# Tuning a helical minibinder against a Polyangiaceae carrier domain

The starting design is a 72-residue minibinder that lays its third helix across a carrier domain-containing protein from Polyangiaceae.

Target sequence: MSTATTESTIRKFLVTSFGYRGATEDLGADVHLLDQGILDSTAVLEIVSYLESDLGIQVADEEMVPENFGSIARLTAYVENKKNGAS

Starting design: SEEEKRIIKRQKEAIKEEFKDVKENEGGELSDEIIKEIMEKLKKEFEEDLNEELERMLRRMVKWSTILYKLQ

Structure prediction before any mutation:
């Protein structure tokens, strides 16, 4: 799955799961999810469940950090790294 | 079974509610002792052993809450 496809898949999930923001172009790849109050413990749990069940990625507890989860761009890179075997 | 699925769904919601209550009453960083306390309370409430996925779910919630607390 290409990086652009991965990003689009993640954006669609976040929009669907955490609310409509008007035009579909409102969620840019660099949107800081922490600053918008989106990433509380329940939201992170839903994201991890999605990654593990739908994308087949194993999320280690030490990988649940803002460097990996703090934006769509960071999530995309994290998913691509896990699929390629790079940590 | 469908009955088992309904019980698990109730257990997941109960964990989320209990986590919210404990987080509100705790004045600082949450710890492994809070996880044990919540799991024991819910085990008594449901009168059965809880699914291992439920404890992992709670552990992830506590870890993320700790990260957010430290960013404040």
């Amino acid at each position: 799955m290409s990086t652009a496809t991965t990003e689009s898949t993640i954006r669609k999930f976040l929009v669907t799961s955490f609310g409509y923001r008007g035009a579909t172009e409102d969620l840019g790849a660099d949107v800081h999810l922490l600053d918008q109050g989106i990433l509380d413990s329940t939201a992170v749990l839903e994201i991890v469940s999605y990654l593990e069940s739908d994308l087949g990625i194993q999320v280690a507890d030490e990988e649940m950090v803002p460097e990996n989860f703090g934006s769509i761009a960071r999530l995309t890179a994290y998913v691509e790294n896990k699929k390629n075997g790079a940590s | 079974s469908e009955e088992e699925k309904r019980i698990i769904k109730r257990q997941k919601e109960a964990i989320k509610e209990e986590f919210k209550d404990v987080k509100e009453n705790e004045g600082g960083e949450l710890s492994d002792e809070i996880i044990k306390e919540i799991m024991e309370k819910l085990k008594k409430e449901f009168e059965e052993d809880l699914n291992e996925e439920l404890e992992r779910m709670l552990r992830r919630m506590v870890k993320w809450s700790t990260i957010l607390y430290k960013l404040q």

At the centre, binder W64 rests against target L39, V44, M64, V65 and P66 and hydrogen-bonds to the backbone of target L39. Binder M57, R60 and M61 gather around target L45, and R60 also reaches the acidic target residues E52 and D61. From helix 1, binder F19 meets target S41.

Every structure and binding outcome here is a computational prediction, not a measurement. Each round makes substitutions in the best binder so far, called the reference, and they carry forward only if the variant replaces it.

## Round 1: M61→P/I67→T

Binder M61 lies against target S41 and L45, its backbone hydrogen-bonded to that serine, while binder I67 covers target V65 and P66. The variant ranks far lower and has no reliable pose. Proline probably disturbs helix 3, and threonine brings a polar group to a nonpolar patch.

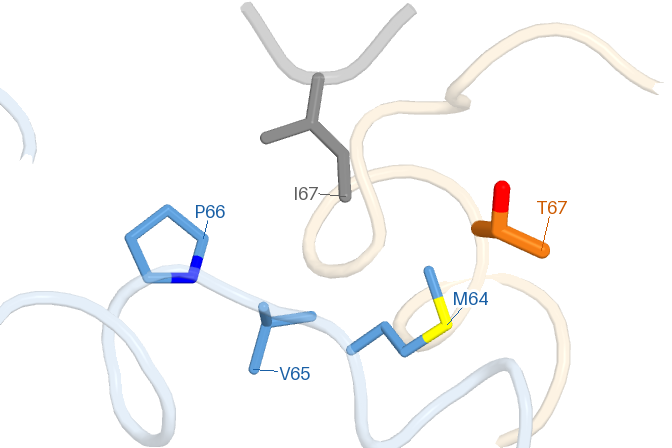
I67→T near target M64, V65 and P66, overlaid on the reference pose, with the old side chain gray, the new one orange and target residues blue. Dashes in these pictures mark polar contacts in a single prediction; only those that persist from model to model count as bonds in the text.

## Round 2: M61→Y/K63→Y

Tyrosines replace binder M61, which touches target S41 and L45, and binder K63, which leans on target D61. Computed binding goes down. The variant's placement is uncertain, but a rigid ring may fit poorly where flexible methionine can adapt.

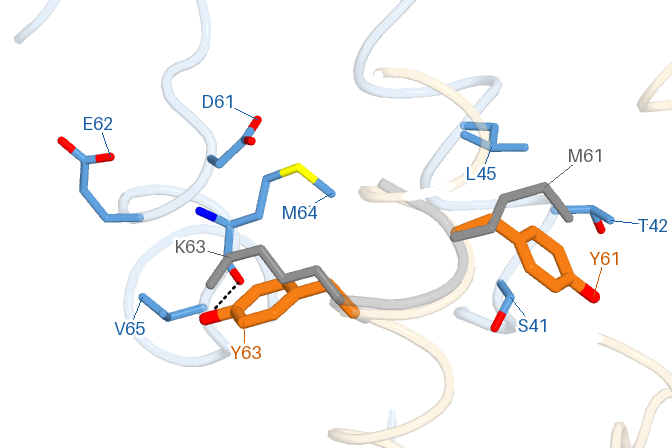
M61→Y/K63→Y with target S41, L45 and D61.

## Round 3: W64→K/L71→Y

Binder W64 occupies the central hydrophobic patch, whereas L71 only grazes target L34 and P66. The result is a large predicted loss, with no dependable pose. Lysine is the likelier cause, since it puts a charge where a broad ring covers nonpolar surface.

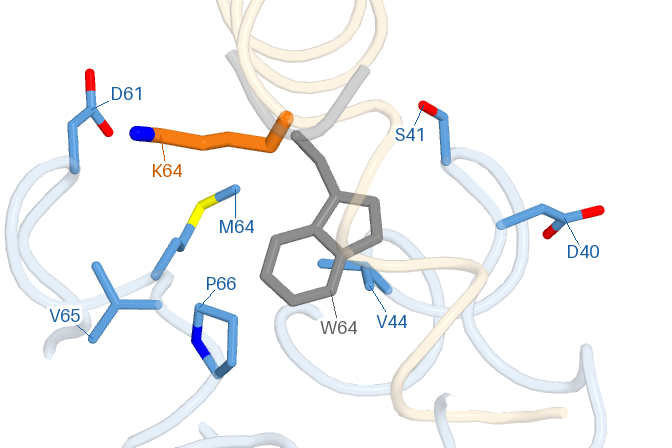
W64→K overlaid on the reference pose, near target V44, M64, V65 and P66.

## Round 4: F19→V/R59→D/W64→L

Binder F19 touches target S41, binder R59 brushes target D61, and binder W64 bonds to the target L39 backbone. This variant is a poorer predicted binder and cannot be placed with confidence. Leucine lacks tryptophan's breadth and hydrogen-bond donor, and aspartate may repel target D61.

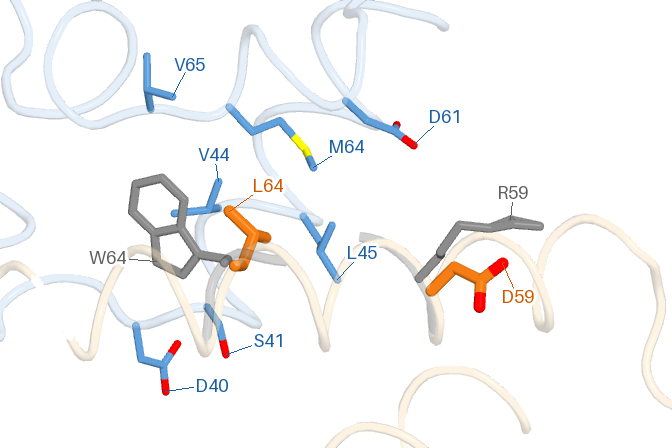
R59→D/W64→L with target V44, D61 and M64.

## Round 5: M57→D/K63→L/S65→H

Along helix 3, M57 meets target L45, K63 meets target D61, and S65 hardly reaches target S41. The variant ranks higher and becomes the reference.

Binder D57 and L63 keep their predecessors' partners, and H65 hydrogen-bonds to target S41. That serine loses its contact with binder F19 and its bond to the binder M61 backbone. Meanwhile, binder K12 gains a salt bridge to target D40, plus packing and a hydrogen bond with target T42. These polar links plausibly explain the gain, though no single substitution can be credited.

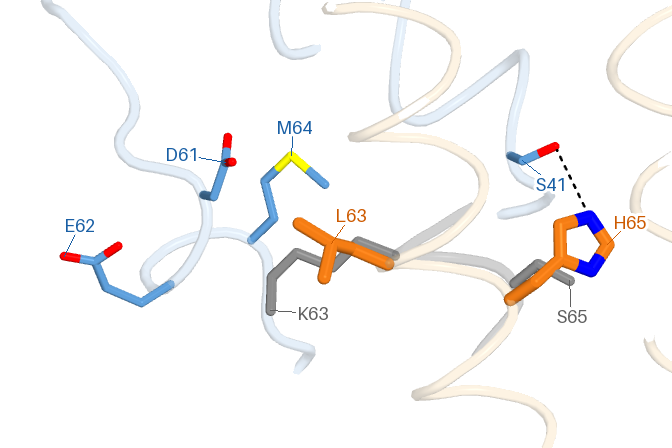
K63→L/S65→H with target S41, D61 and M64.

## Round 6: K20→R/L58→A/W64→F

Binder K20 and L58 have no lasting target contact, while W64 spans the central patch and target S41. Computed binding drops sharply, leaving no trustworthy pose. Phenylalanine cannot donate a hydrogen bond to target L39, and alanine may loosen the binder's own packing.

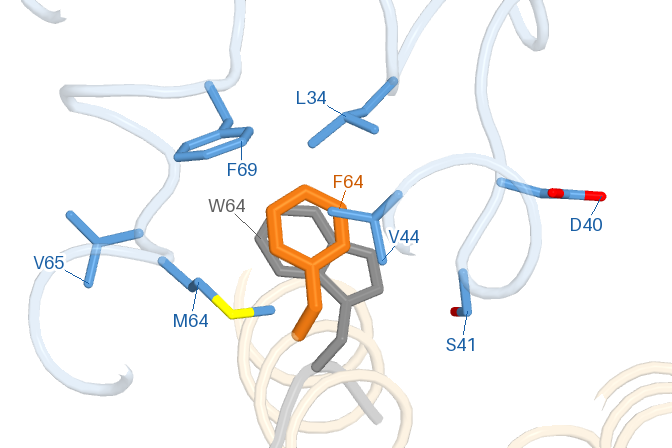
W64→F with target L34, S41, V44 and M64.

## Round 7: K16→M/L68→I

Binder K16, in helix 1, makes no consistent contact, and L68 skims target L34 and L39. The pair brings a predicted gain and is carried forward.

Binder I68 now sits against target L34. Binder M16 still has no steady partner, and K12 loses its hydrogen bond to target T42. Isoleucine's branching may suit this hydrophobic edge, although an indirect contribution from M16 remains possible.

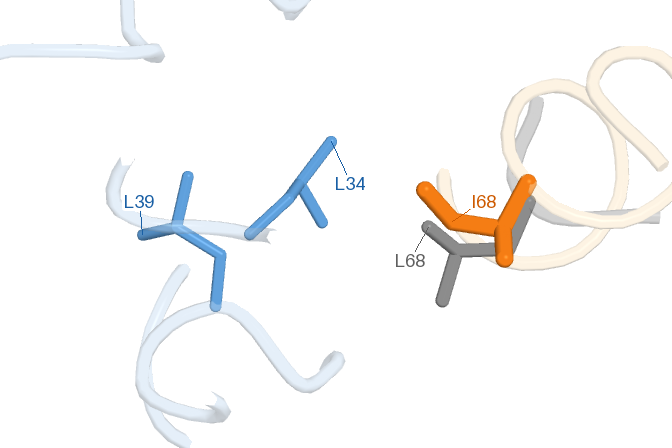
L68→I with target L34 and L39.

## Round 8: K12→R/D57→S

Binder K12 forms a salt bridge with target D40 and touches target T42, while binder D57 lies on target L45. The variant ranks lower. Both new residues keep the same partners, so the contacts do not explain the decline.

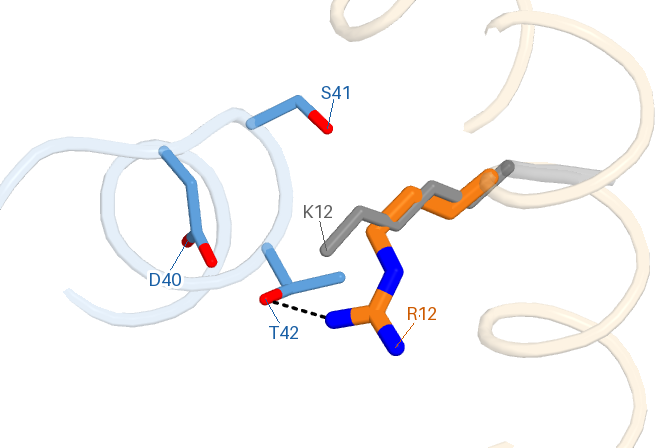
K12→R with target D40, S41 and T42.

## Round 9: E3→A/K12→R/W64→F

Binder E3 has no regular partner, K12 engages target D40 and T42, and binder W64 fills the central patch. Together, these substitutions are expected to hurt greatly.

Binder R12 keeps the salt bridge but leaves target T42. Binder F64 touches target L34, D40, S41 and V44, giving up target M64, V65 and P66 and the bond to target L39. The smaller ring seems unable to span the patch.

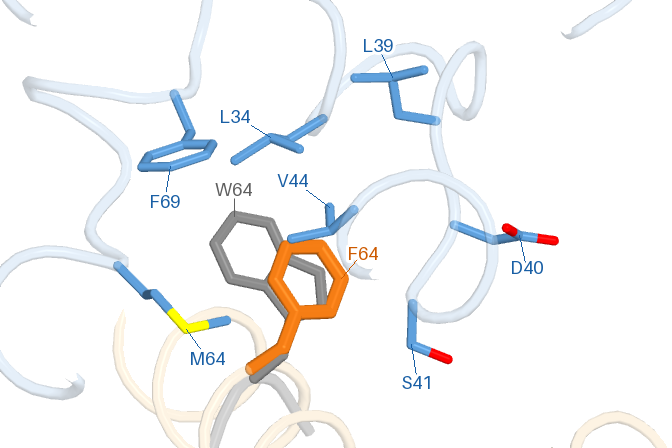
W64→F with target L34, L39, D40, S41 and V44.

## Round 10: K12→R/K20→R/W64→F

Binder K12, paired with target D40, and the central W64 change again, now alongside binder K20, which lacks a steady contact. The variant is a much poorer predicted binder, with no settled pose. Its overlap with round 9 points toward the shared substitutions.

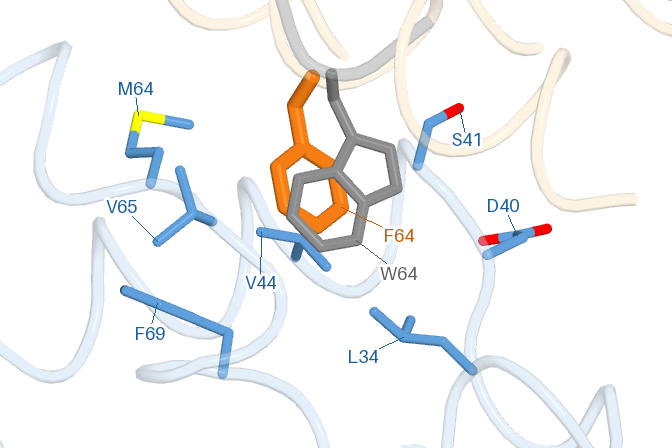
W64→F with target S41, V44, M64 and V65.

## Round 11: R59→K/I67→V

In the reference, binder R59 forms a salt bridge with target D61, and binder I67 covers target V65 and P66. Computed binding is essentially unchanged, and the reference stays.

Lysine preserves the salt bridge, while valine retains only target P66. Keeping the charge and the nonpolar character apparently suffices here.

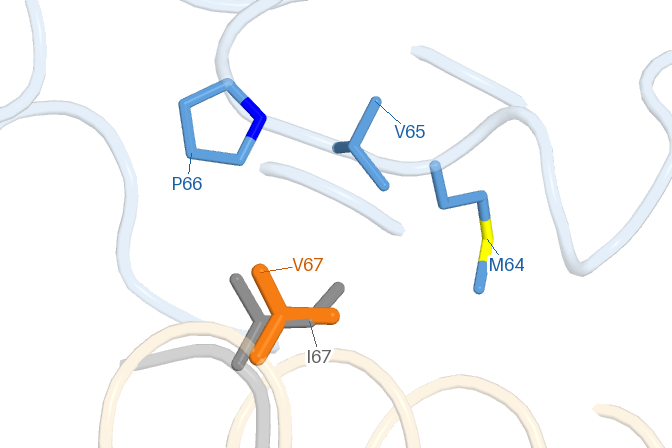
I67→V with target M64, V65 and P66.

## Round 12: E2→R/E33→D/R60→L

Binder E2 and E33 make no sustained target contact. Binder R60 lies against target L45 and M64, forms salt bridges with target E52 and D61, and bonds to the target V59 backbone. Computed binding goes up, and this variant becomes the reference.

Binder L60 nestles against target L45, D61 and M64, while binder R56 takes over the links to target E52 and V59. The likely benefit is a division of labour, with leucine covering nonpolar surface and a neighbouring arginine satisfying the polar groups. Binder R2 and D33 gain no contacts, but indirect effects cannot be excluded.

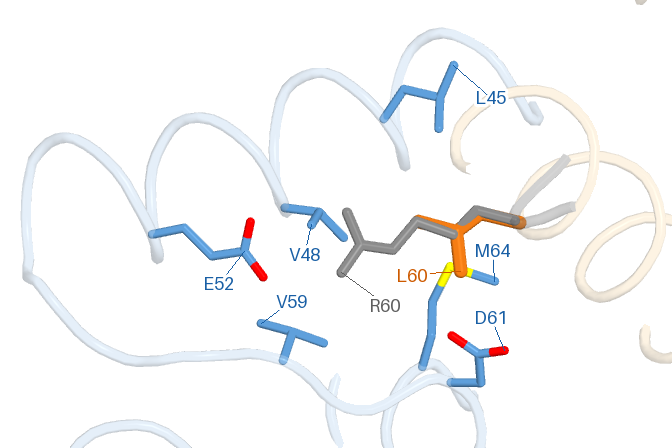
R60→L with target L45, E52, V59, D61 and M64.

## Round 13: D57→A/L60→F

Binder D57 and L60 both touch target L45, and the leucine also meets target D61 and M64. A large predicted loss follows. No reliable pose emerges, but phenylalanine may be too bulky for the space leucine occupies, and removing aspartate may add to the cost.

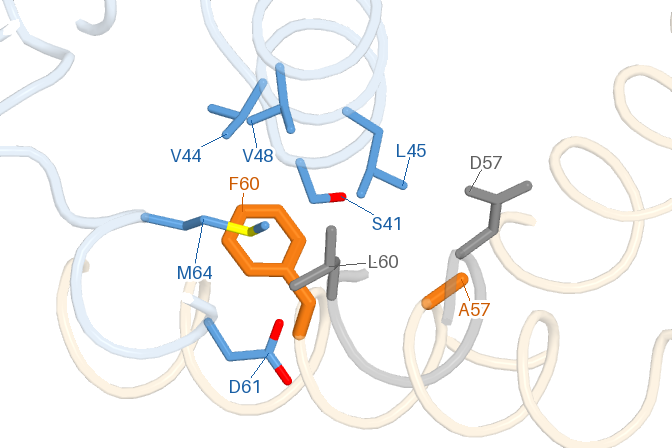
D57→A/L60→F with target L45, V48, D61 and M64.

## Round 14: I8→V/L60→I/H65→I

Binder I8 lightly touches target T42 and L45, binder L60 meets target L45, D61 and M64, and binder H65 hydrogen-bonds to target S41. The combination ranks lower.

Binder V8 remains marginal, I60 trades target D61 for target V44, and binder I65 touches target S41 without bonding to it. The missing hydrogen bond or the shifted packing could be responsible.

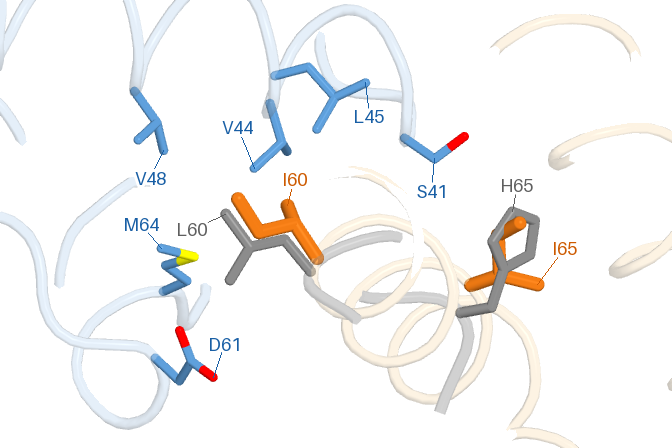
L60→I/H65→I with target S41, V44, L45 and M64.

## Round 15: R56→D/L60→I/M61→W

Binder R56 holds target E52 and the target V59 backbone, while binder L60 and M61 share target L45. Computed binding falls steeply, and the pose is unresolved. Aspartate probably repels target E52, and tryptophan may crowd the surface around target S41.

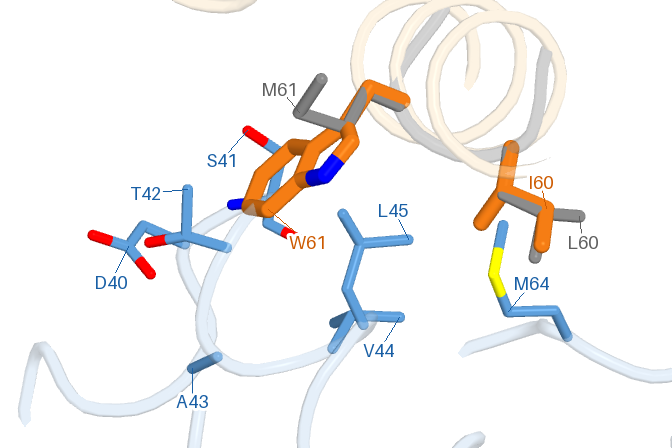
L60→I/M61→W overlaid on the reference pose, near target S41, T42, V44 and L45.

## Round 16: K12→R/R56→E/R59→K

Binder K12, R56 and R59 form salt bridges with target D40, E52 and D61, respectively. This variant ranks far lower and lacks a credible pose. Because R59→K is tolerated in round 11, suspicion falls on the charge reversal facing target E52, with K12→R possibly contributing.

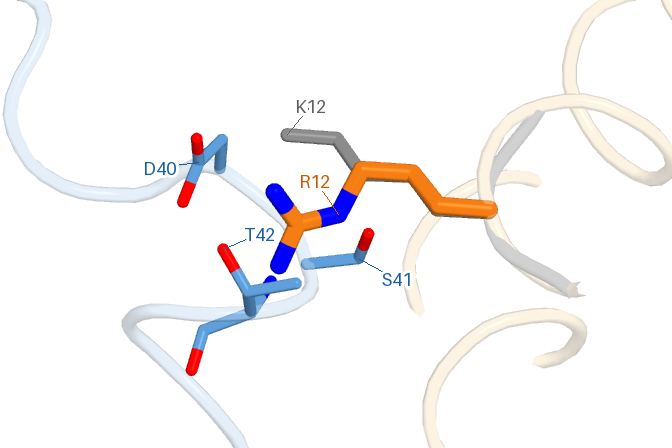
K12→R overlaid on the reference pose, near target D40, S41 and T42.

## Round 17: M39→L/W64→F

Binder M39, in helix 2, has no stable target contact, while W64 covers the central patch, now including target L34. The pair is expected to hurt.

Binder F64 touches only target D40, S41 and V44, and the backbone hydrogen bond disappears. Binder I8 gains target L45 and binder L60 gains target V48, but binder I67 loses target V65. The added packing apparently cannot make up for tryptophan's reach.

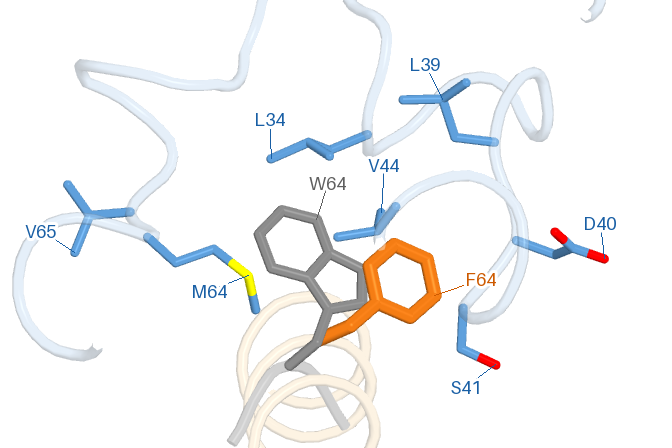
W64→F with target L39, D40, S41, V44 and M64.

## Round 18: I8→L/R59→M/M61→L

Binder I8 grazes target T42 and L45, binder R59 pairs with target D61, and binder M61 rests on target S41 and L45. The predicted loss is large, and no placement is convincing. Methionine cannot keep the salt bridge, and branched leucine may fit position 61 less well than an unbranched chain.

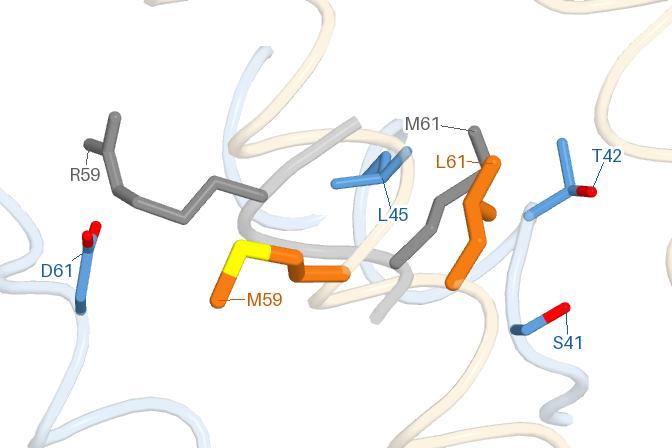
R59→M/M61→L with target S41, T42, L45 and D61.

## Round 19: D57→Q/L60→I/M61→R

Binder D57, L60 and M61 all border target L45. The variant is a far poorer predicted binder.

Each replacement still touches that leucine, and binder R61 adds a hydrogen bond to target T42. However, binder W64 switches its backbone partner from target L39 to target M64, binder K12 loses its salt bridge, and binder L63 leaves target D61. The new contacts seem to come at the expense of more useful ones.

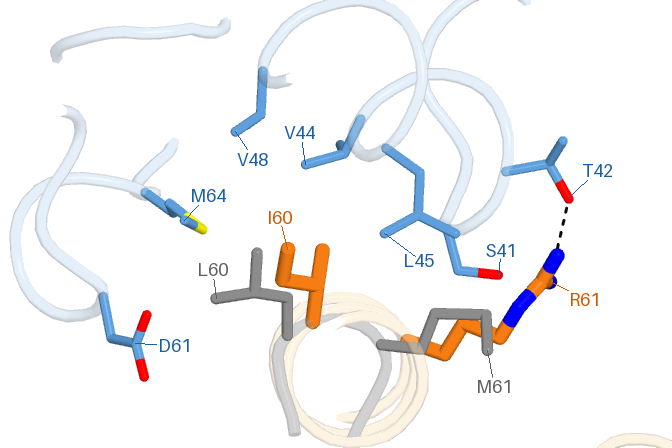
L60→I/M61→R with target S41, T42, V44 and L45.

## The final design and what the target favors

The best design overall is the round 12 variant, which ranks far higher than the start. It carries M57→D/K63→L/S65→H from round 5, K16→M/L68→I from round 7 and E2→R/E33→D/R60→L from round 12.

Final design: SREEKRIIKRQKEAIMEEFKDVKENEGGELSDDIIKEIMEKLKKEFEEDLNEELERDLRLMVLWHTIIYKLQ

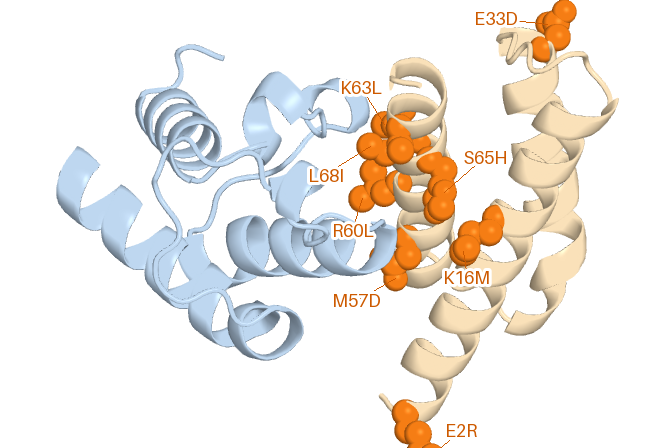
The final complex, with the target pale blue, the binder pale orange and side chains that differ from the start as orange spheres.

The predictions favor tryptophan at binder position 64, where it spans the hydrophobic patch and bonds to the target L39 backbone. Around it, they favor binder L60 and M61 against target L45, with nonpolar side chains at binder positions 63, 67 and 68 covering the edges.

The preferred polar contacts are binder K12 with target D40, binder R56 with target E52, a positive residue at binder position 59 with target D61, and binder H65 with target S41. Aspartate is favored at binder position 57, for reasons the contacts leave unclear.

Since substitutions always come in groups, these individual preferences are inferences. The predictions argue against replacing binder W64 or M61, putting isoleucine or phenylalanine at position 60, exchanging K12 for arginine, or placing acids at binder positions 56 and 59, opposite the target's own.